Designing a minibinder against cytochrome c6

The site on cytochrome c6 from Methylotuvimicrobium poses a mixed chemical problem. Its helices and loops present nonpolar side chains beside exposed backbone groups, so a binder must cover greasy surface without stranding polar atoms that would otherwise bond to water.

Target sequence: MSKSLKIALFSALSLTAVGVAQANDVFNKNCVACHAGGKNVMNPDKTLSSESLEKNGVNSLDAIKKLVSEGKSPMPGFASTLSKEEIESVSAYVLEQAKKGW

Starting binder, 87 residues: SRNAADLAKLLELLGQLKEIEPGDPQLGAIIGFLKEKEAEAKSEAELRDVVDRAVELIKQYLEANADNEKFAGVKKEFAKVAAEVAQ

Modelled complex:
Amino acid sequence: MSKSLKIALFSALSLTAVGVAQANDVFNKNCVACHAGGKNVMNPDKTLSSESLEKNGVNSLDAIKKLVSEGKSPMPGFASTLSKEEIESVSAYVLEQAKKGW
Amino acid sequence: SRNAADLAKLLELLGQLKEIEPGDPQLGAIIGFLKEKEAEAKSEAELRDVVDRAVELIKQYLEANADNEKFAGVKKEFAKVAAEVAQ
């Protein structure tokens, strides 16, 4: 009884602790220099907040993937250095973090 | 001016980083941005803003690349320049 329940709860807690794996290595290596905390050092008025993403028309997964792939000066494009999977992963991360308020 | 001299030092450090990692698109973008903003600056206050942004961009780039041992010399020199700029 208690051992089986503890194993099940520990497994569920391990899955929720793996939710910390939503920290994104692609973002940390490639984006955080300019976008730490969802900010924008190069253009402080165009942050990664939900409000800013909506205001600037980049509040969808496809819009962010296109922006990360192609860039928009001064932001570089990453299509040549990141895989499609990495671009999708970091784009989804940005949307999720914006939803949480960074 | 003092702000122009500070920015020149910071751009030199970025150039050294780019020589070490020429394939990193972030470094070219940072350098290009700072040079564009330097050319657009119409006052010492605007030029000081460019200096402050350069410090922040280099600091965050070096923190994101803390494990790159090839940056150790630039990181040491940046600490000196950033302290001078903050005065």

All structures and binding effects described here are computed predictions, not measurements. The binder meets the target through its second and third helices. Each step edits the binder and is compared with the reference, the best design so far, which is initially the starting sequence.

Could you tell me whether A29M/Q60V is likely to hurt the interaction?

Result: Yes, it likely hurts it badly. In the reference, the binder's A29, in helix 2, rests on target P76, and its Q60, in helix 3, hydrogen-bonds to the backbone of target A33. The variant has no reliable pose. Methionine may crowd the proline and valine cannot make that bond, but their effects cannot be separated.

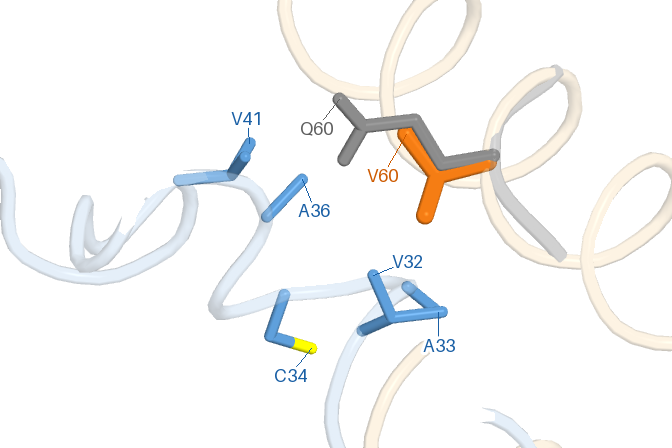
Q60V, overlaid on the earlier design's pose near target V32, A33 and C34, with the old side chain gray, the new one orange and target residues blue. In every panel, a dashed line is a polar contact in that particular model; the text follows the consensus of the predictions, so the two can differ.

Is L57A bad news for binding?

Result: Yes, predicted binding suffers. L57, in helix 3, lies against target C34 and V41. With alanine the pose becomes uncertain, probably because a methyl group is too small to cover this nonpolar patch.

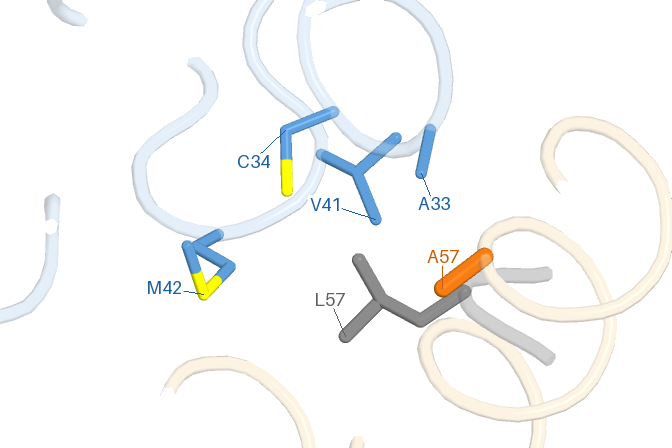
L57A beside target A33, C34, V41 and M42.

Does P25E/L57Y tend to improve or spoil binding?

Result: It is predicted to do neither. Tyrosine touches target A33, C34 and M42, while glutamate gives up the helix 2 proline's contacts with target P76, F78 and T81. The binder's Q26 also changes partners. A gain may be offsetting a loss, and the reference stands.

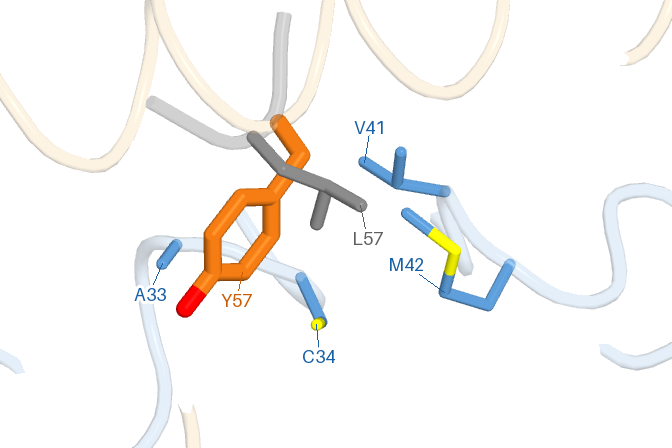
L57Y beside target A33, C34, V41 and M42.

Would you expect D52E to hurt the interaction?

Result: No, it probably stays the same. Neither acidic side chain makes lasting contact with the target from this helix 3 position, and the edit is dropped.

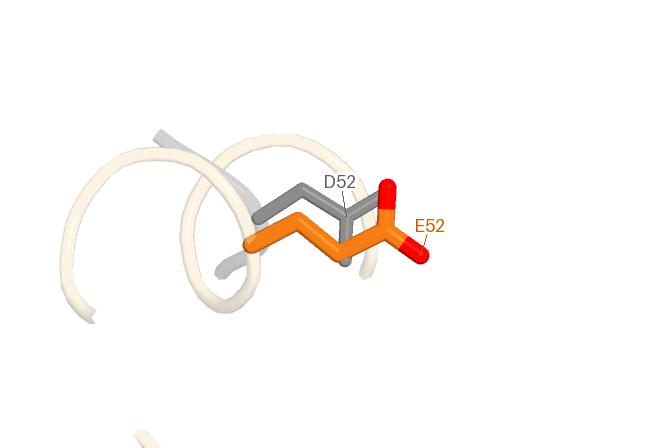
D52E, with no target residue near enough to draw.

Is A29E bad news for binding?

Result: Yes, predicted binding suffers severely. Alanine's contact with target P76 gives way to a model with no dependable pose. A longer, charged side chain presumably fits poorly against the nonpolar proline ring.

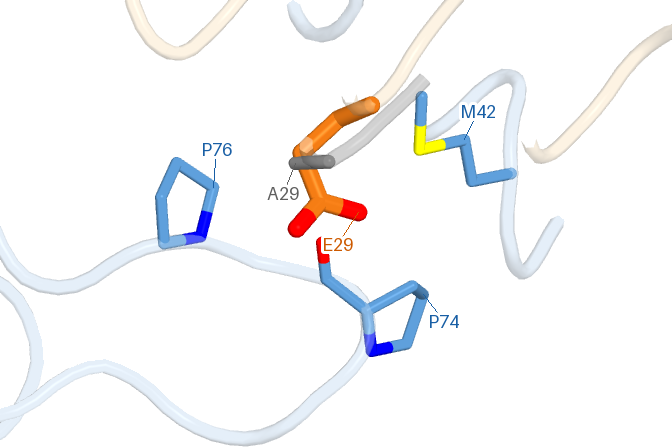
A29E near target M42, P74 and P76.

Does L57F tend to improve or spoil binding?

Result: It is predicted to improve it. Leucine touches target C34 and V41, whereas phenylalanine covers A33 and C34, and the binder's R53 now leans on V41. The broad ring may cover this patch better, although the binder's Q60 loses its hydrogen bond. L57F enters the reference.

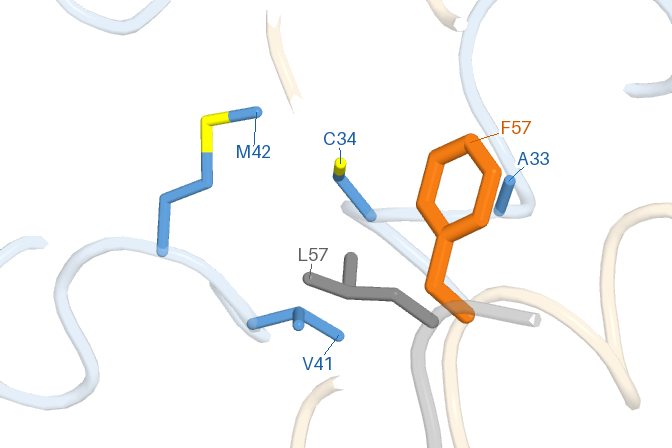
L57F beside target A33, C34, V41 and M42.

Is A29S likely to hurt the interaction?

Result: No, it probably stays the same. Serine keeps the contact with target P76 and adds a hydrogen bond to the P74 backbone, while the binder's Q26 and R53 each lose one. A small side chain seems to fit here, but the edit is not kept.

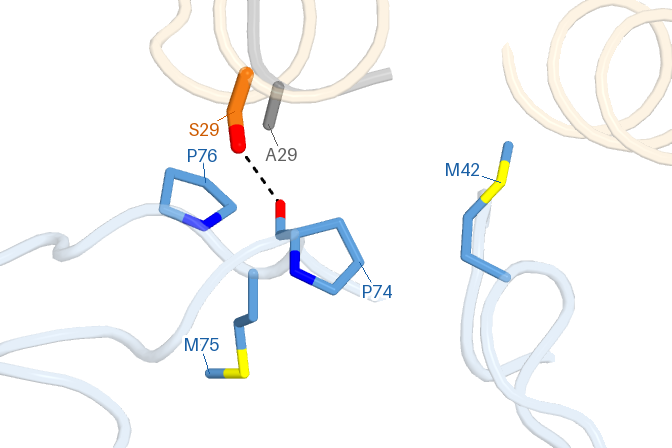
A29S near target P74, M75 and P76.

Does R53I spell trouble for binding?

Result: No, the prediction is neutral. From helix 3, arginine hydrogen-bonds to the backbone of target V41 and M42 and touches V41 and P44. Isoleucine keeps only the nonpolar contact with V41, so those bonds appear dispensable. The reference retains arginine.

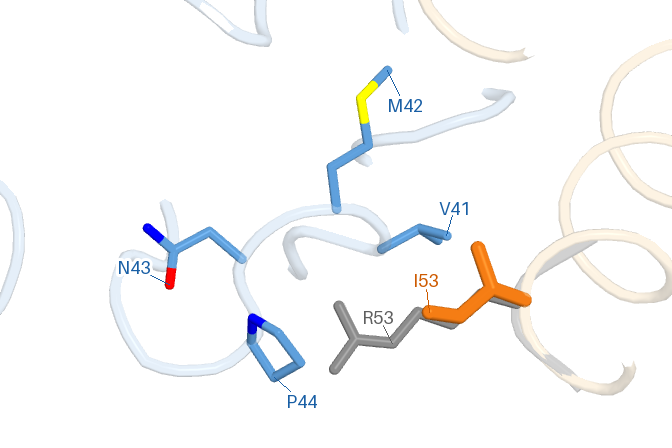
R53I beside target V41, M42 and P44.

Would R53M tend to improve or spoil binding?

Result: It is predicted to spoil it badly. Methionine also gives up arginine's bonds and touches only target V41. Since isoleucine does the same harmlessly, the contacts do not explain the difference.

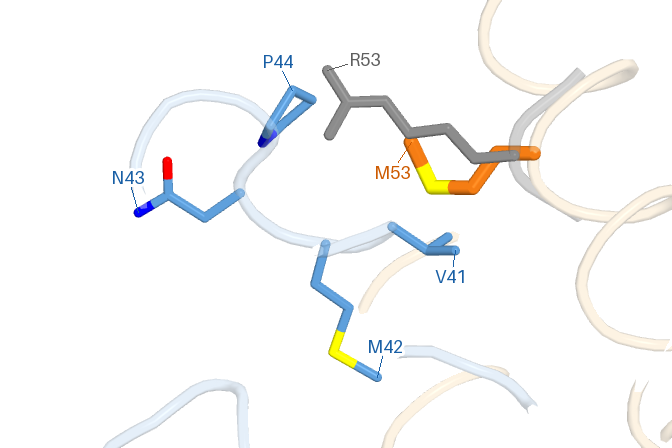
R53M beside target V41, M42 and P44.

Could you say whether Y61I is likely to hurt the interaction?

Result: Yes, it likely hurts it a great deal. Both residues touch target A33 from helix 3, but in the variant the binder's Q26 loses its hold on target K29, N30 and F78. The tyrosine ring may support the binder's placement in a way that a shorter, branched side chain cannot.

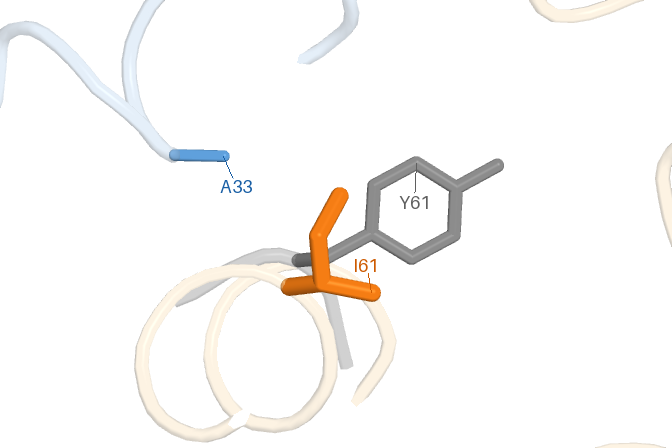
Y61I next to target A33.

Is Q26L bad news for binding?

Result: Yes, predicted binding suffers. Glutamine, in helix 2, hydrogen-bonds to the backbone of target K29 and lies against N30 and F78. Leucine touches P76 instead and has no polar group to offer the backbone, which may explain the decline.

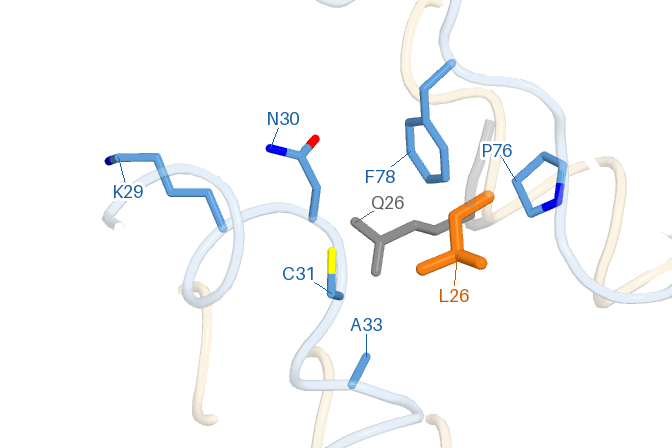
Q26L among target K29, N30, P76 and F78.

Does Q60N tend to improve or spoil binding?

Result: It is predicted to improve it. In this reference, glutamine touches target A33 and A36 without a hydrogen bond. Asparagine stays against A33 and restores the bond to its backbone, perhaps because the shorter side chain places the amide better. Q60N joins L57F in the reference.

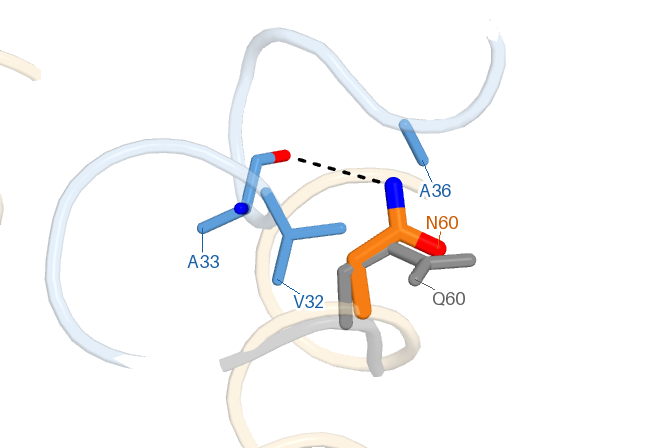
Q60N near target V32, A33 and A36.

Should I20L be expected to hurt the interaction?

Result: No, it probably stays the same. This helix 1 position has no stable target contact with either of these similar residues, and isoleucine stays.

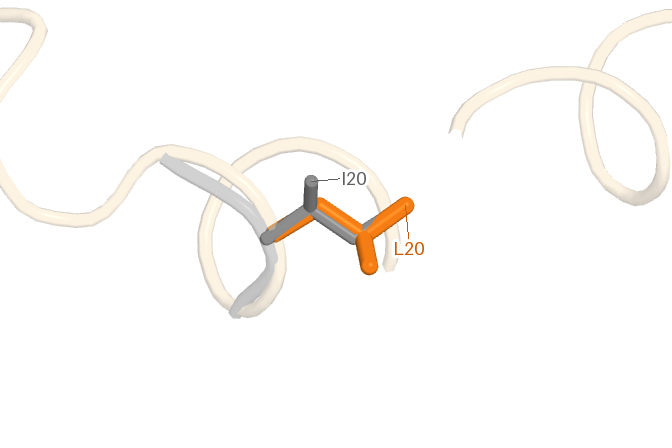
I20L, with no target residue close enough to show.

Is E56Y/A64K bad news for binding?

Result: Yes, predicted binding suffers heavily. In helix 3, E56 forms a salt bridge with target K39 and touches V41. Tyrosine keeps the V41 contact but trades the bridge for a hydrogen bond to the A36 backbone. Lysine presses on target N28 and V32, which alanine only grazes. Lost charge pairing, added bulk or both could be responsible.

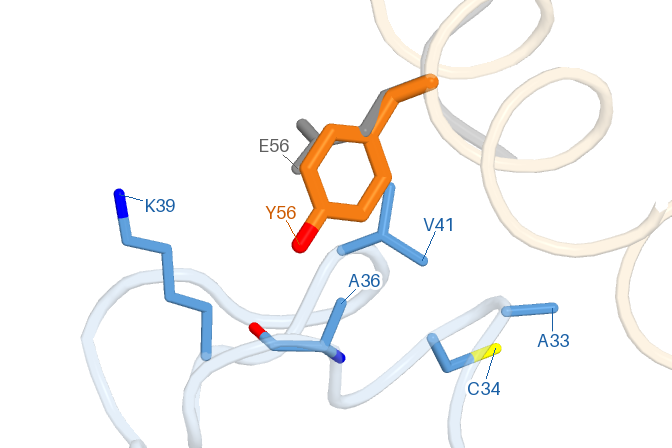
E56Y near target A36, K39 and V41.

Does Q26M/N60Y tend to improve or spoil binding?

Result: It is predicted to spoil it severely. Methionine loses the bond to the target K29 backbone and merely brushes N30 and P76. Tyrosine spreads over target A33, A36, K39 and V41 and bonds to K39, but forfeits asparagine's bond to A33. The wider contact may not repay the loss of both amides, though neither edit is isolated.

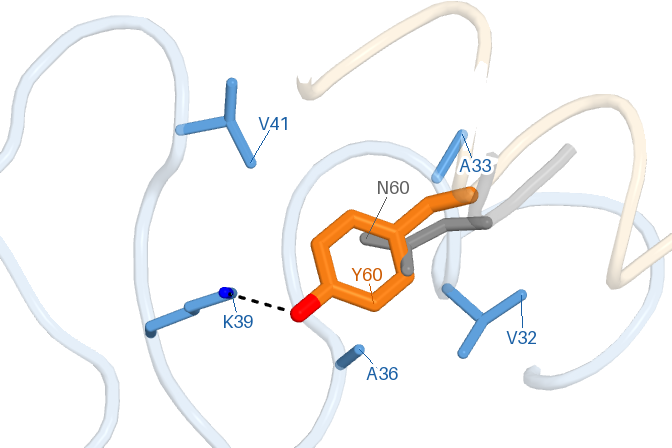
N60Y beside target A33, A36, K39 and V41.

Is F57L/Y61W likely to hurt the interaction?

Result: Yes, it likely does. Leucine returns to target C34 and V41, giving up phenylalanine's contact with A33, while tryptophan touches A33 as tyrosine does. Undoing the earlier gain at position 57 could account for this, leaving tryptophan's own effect unknown.

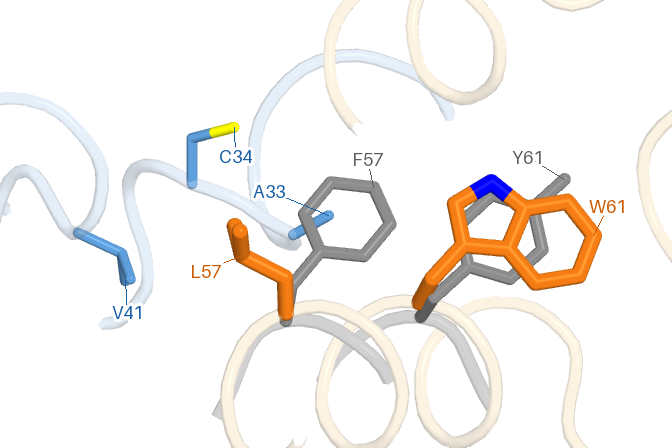
F57L/Y61W near target A33, C34 and V41.

Does F33M/A64M spell trouble for binding?

Result: Yes, predicted binding falls sharply. Methionine at binder position 33, in helix 2, touches target M42 and P74 just as phenylalanine does. M64 reaches onto target N28 and V32, and the binder's R53 loses its bond to V41. Losing a rigid ring or crowding position 64 could each contribute.

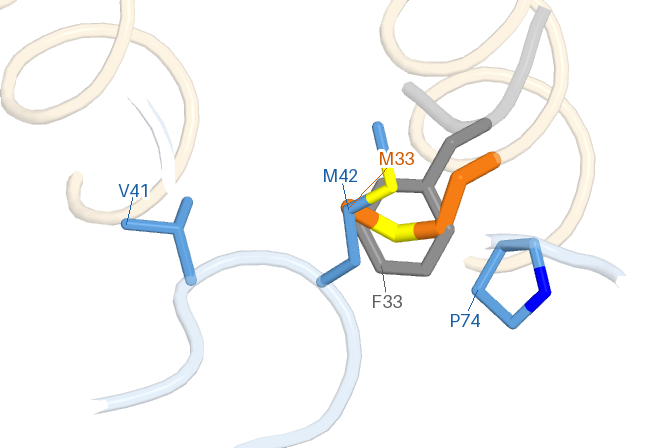
F33M near target V41, M42 and P74.

Would Q16R/Q26N tend to improve or spoil binding?

Result: It is predicted to improve it. Position 16, in helix 1, has no persistent target contact before or after. At position 26, asparagine moves the backbone hydrogen bond from target K29 to N30 and still touches F78. The shorter amide is a plausible cause, but the pair shares the credit, and both edits enter the reference.

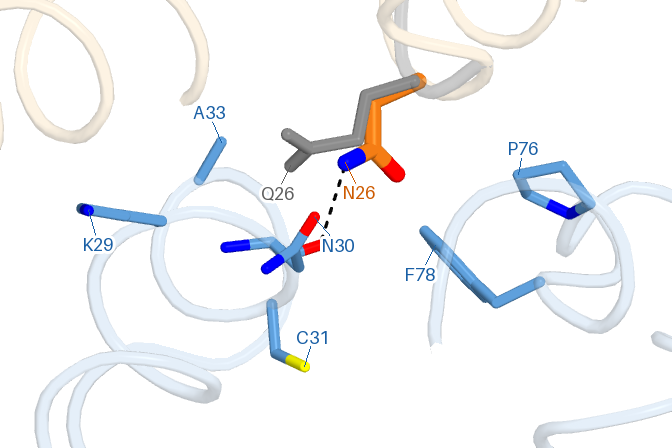
Q26N among target K29, N30, P76 and F78.

The best design overall carries Q16R/Q26N/L57F/Q60N. It is predicted to bind far better than the starting design, and its interface is modelled with confidence.

Final sequence: SRNAADLAKLLELLGRLKEIEPGDPNLGAIIGFLKEKEAEAKSEAELRDVVDRAVEFIKNYLEANADNEKFAGVKKEFAKVAAEVAQ

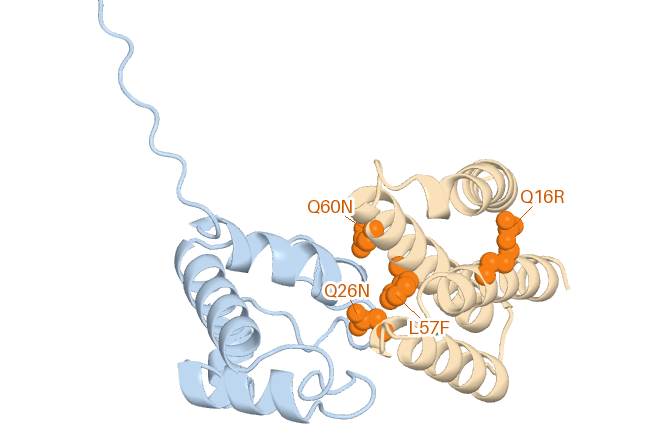
The whole final complex, with the target pale blue, the binder pale orange and the side chains that differ from the start as orange spheres.

The predictions favor nonpolar contacts accompanied by short amides that reach the target's backbone. On binder helix 3, they favor phenylalanine at 57 over target A33 and C34, tyrosine at 61 against A33, and asparagine at 60 bonding to the A33 backbone. The binder's E56 and R53 flank target V41, with isoleucine tolerated at 53.

On binder helix 2, they favor a small residue at 29, alanine or serine, against target P76, and an amide at 26. The best design has asparagine there, bonded to the target N30 backbone. It also keeps P25 against target P76, F78 and T81, I30 against target M42, and F33 against target M42 and P74, although none of these three is tested alone.

The predictions argue against glutamate at binder position 29, leucine at 26, methionine at 53, alanine at 57 and isoleucine at 61. Long side chains at 64 and replacing the amide at 60 with valine or tyrosine are also suspect, but that evidence comes only from paired edits.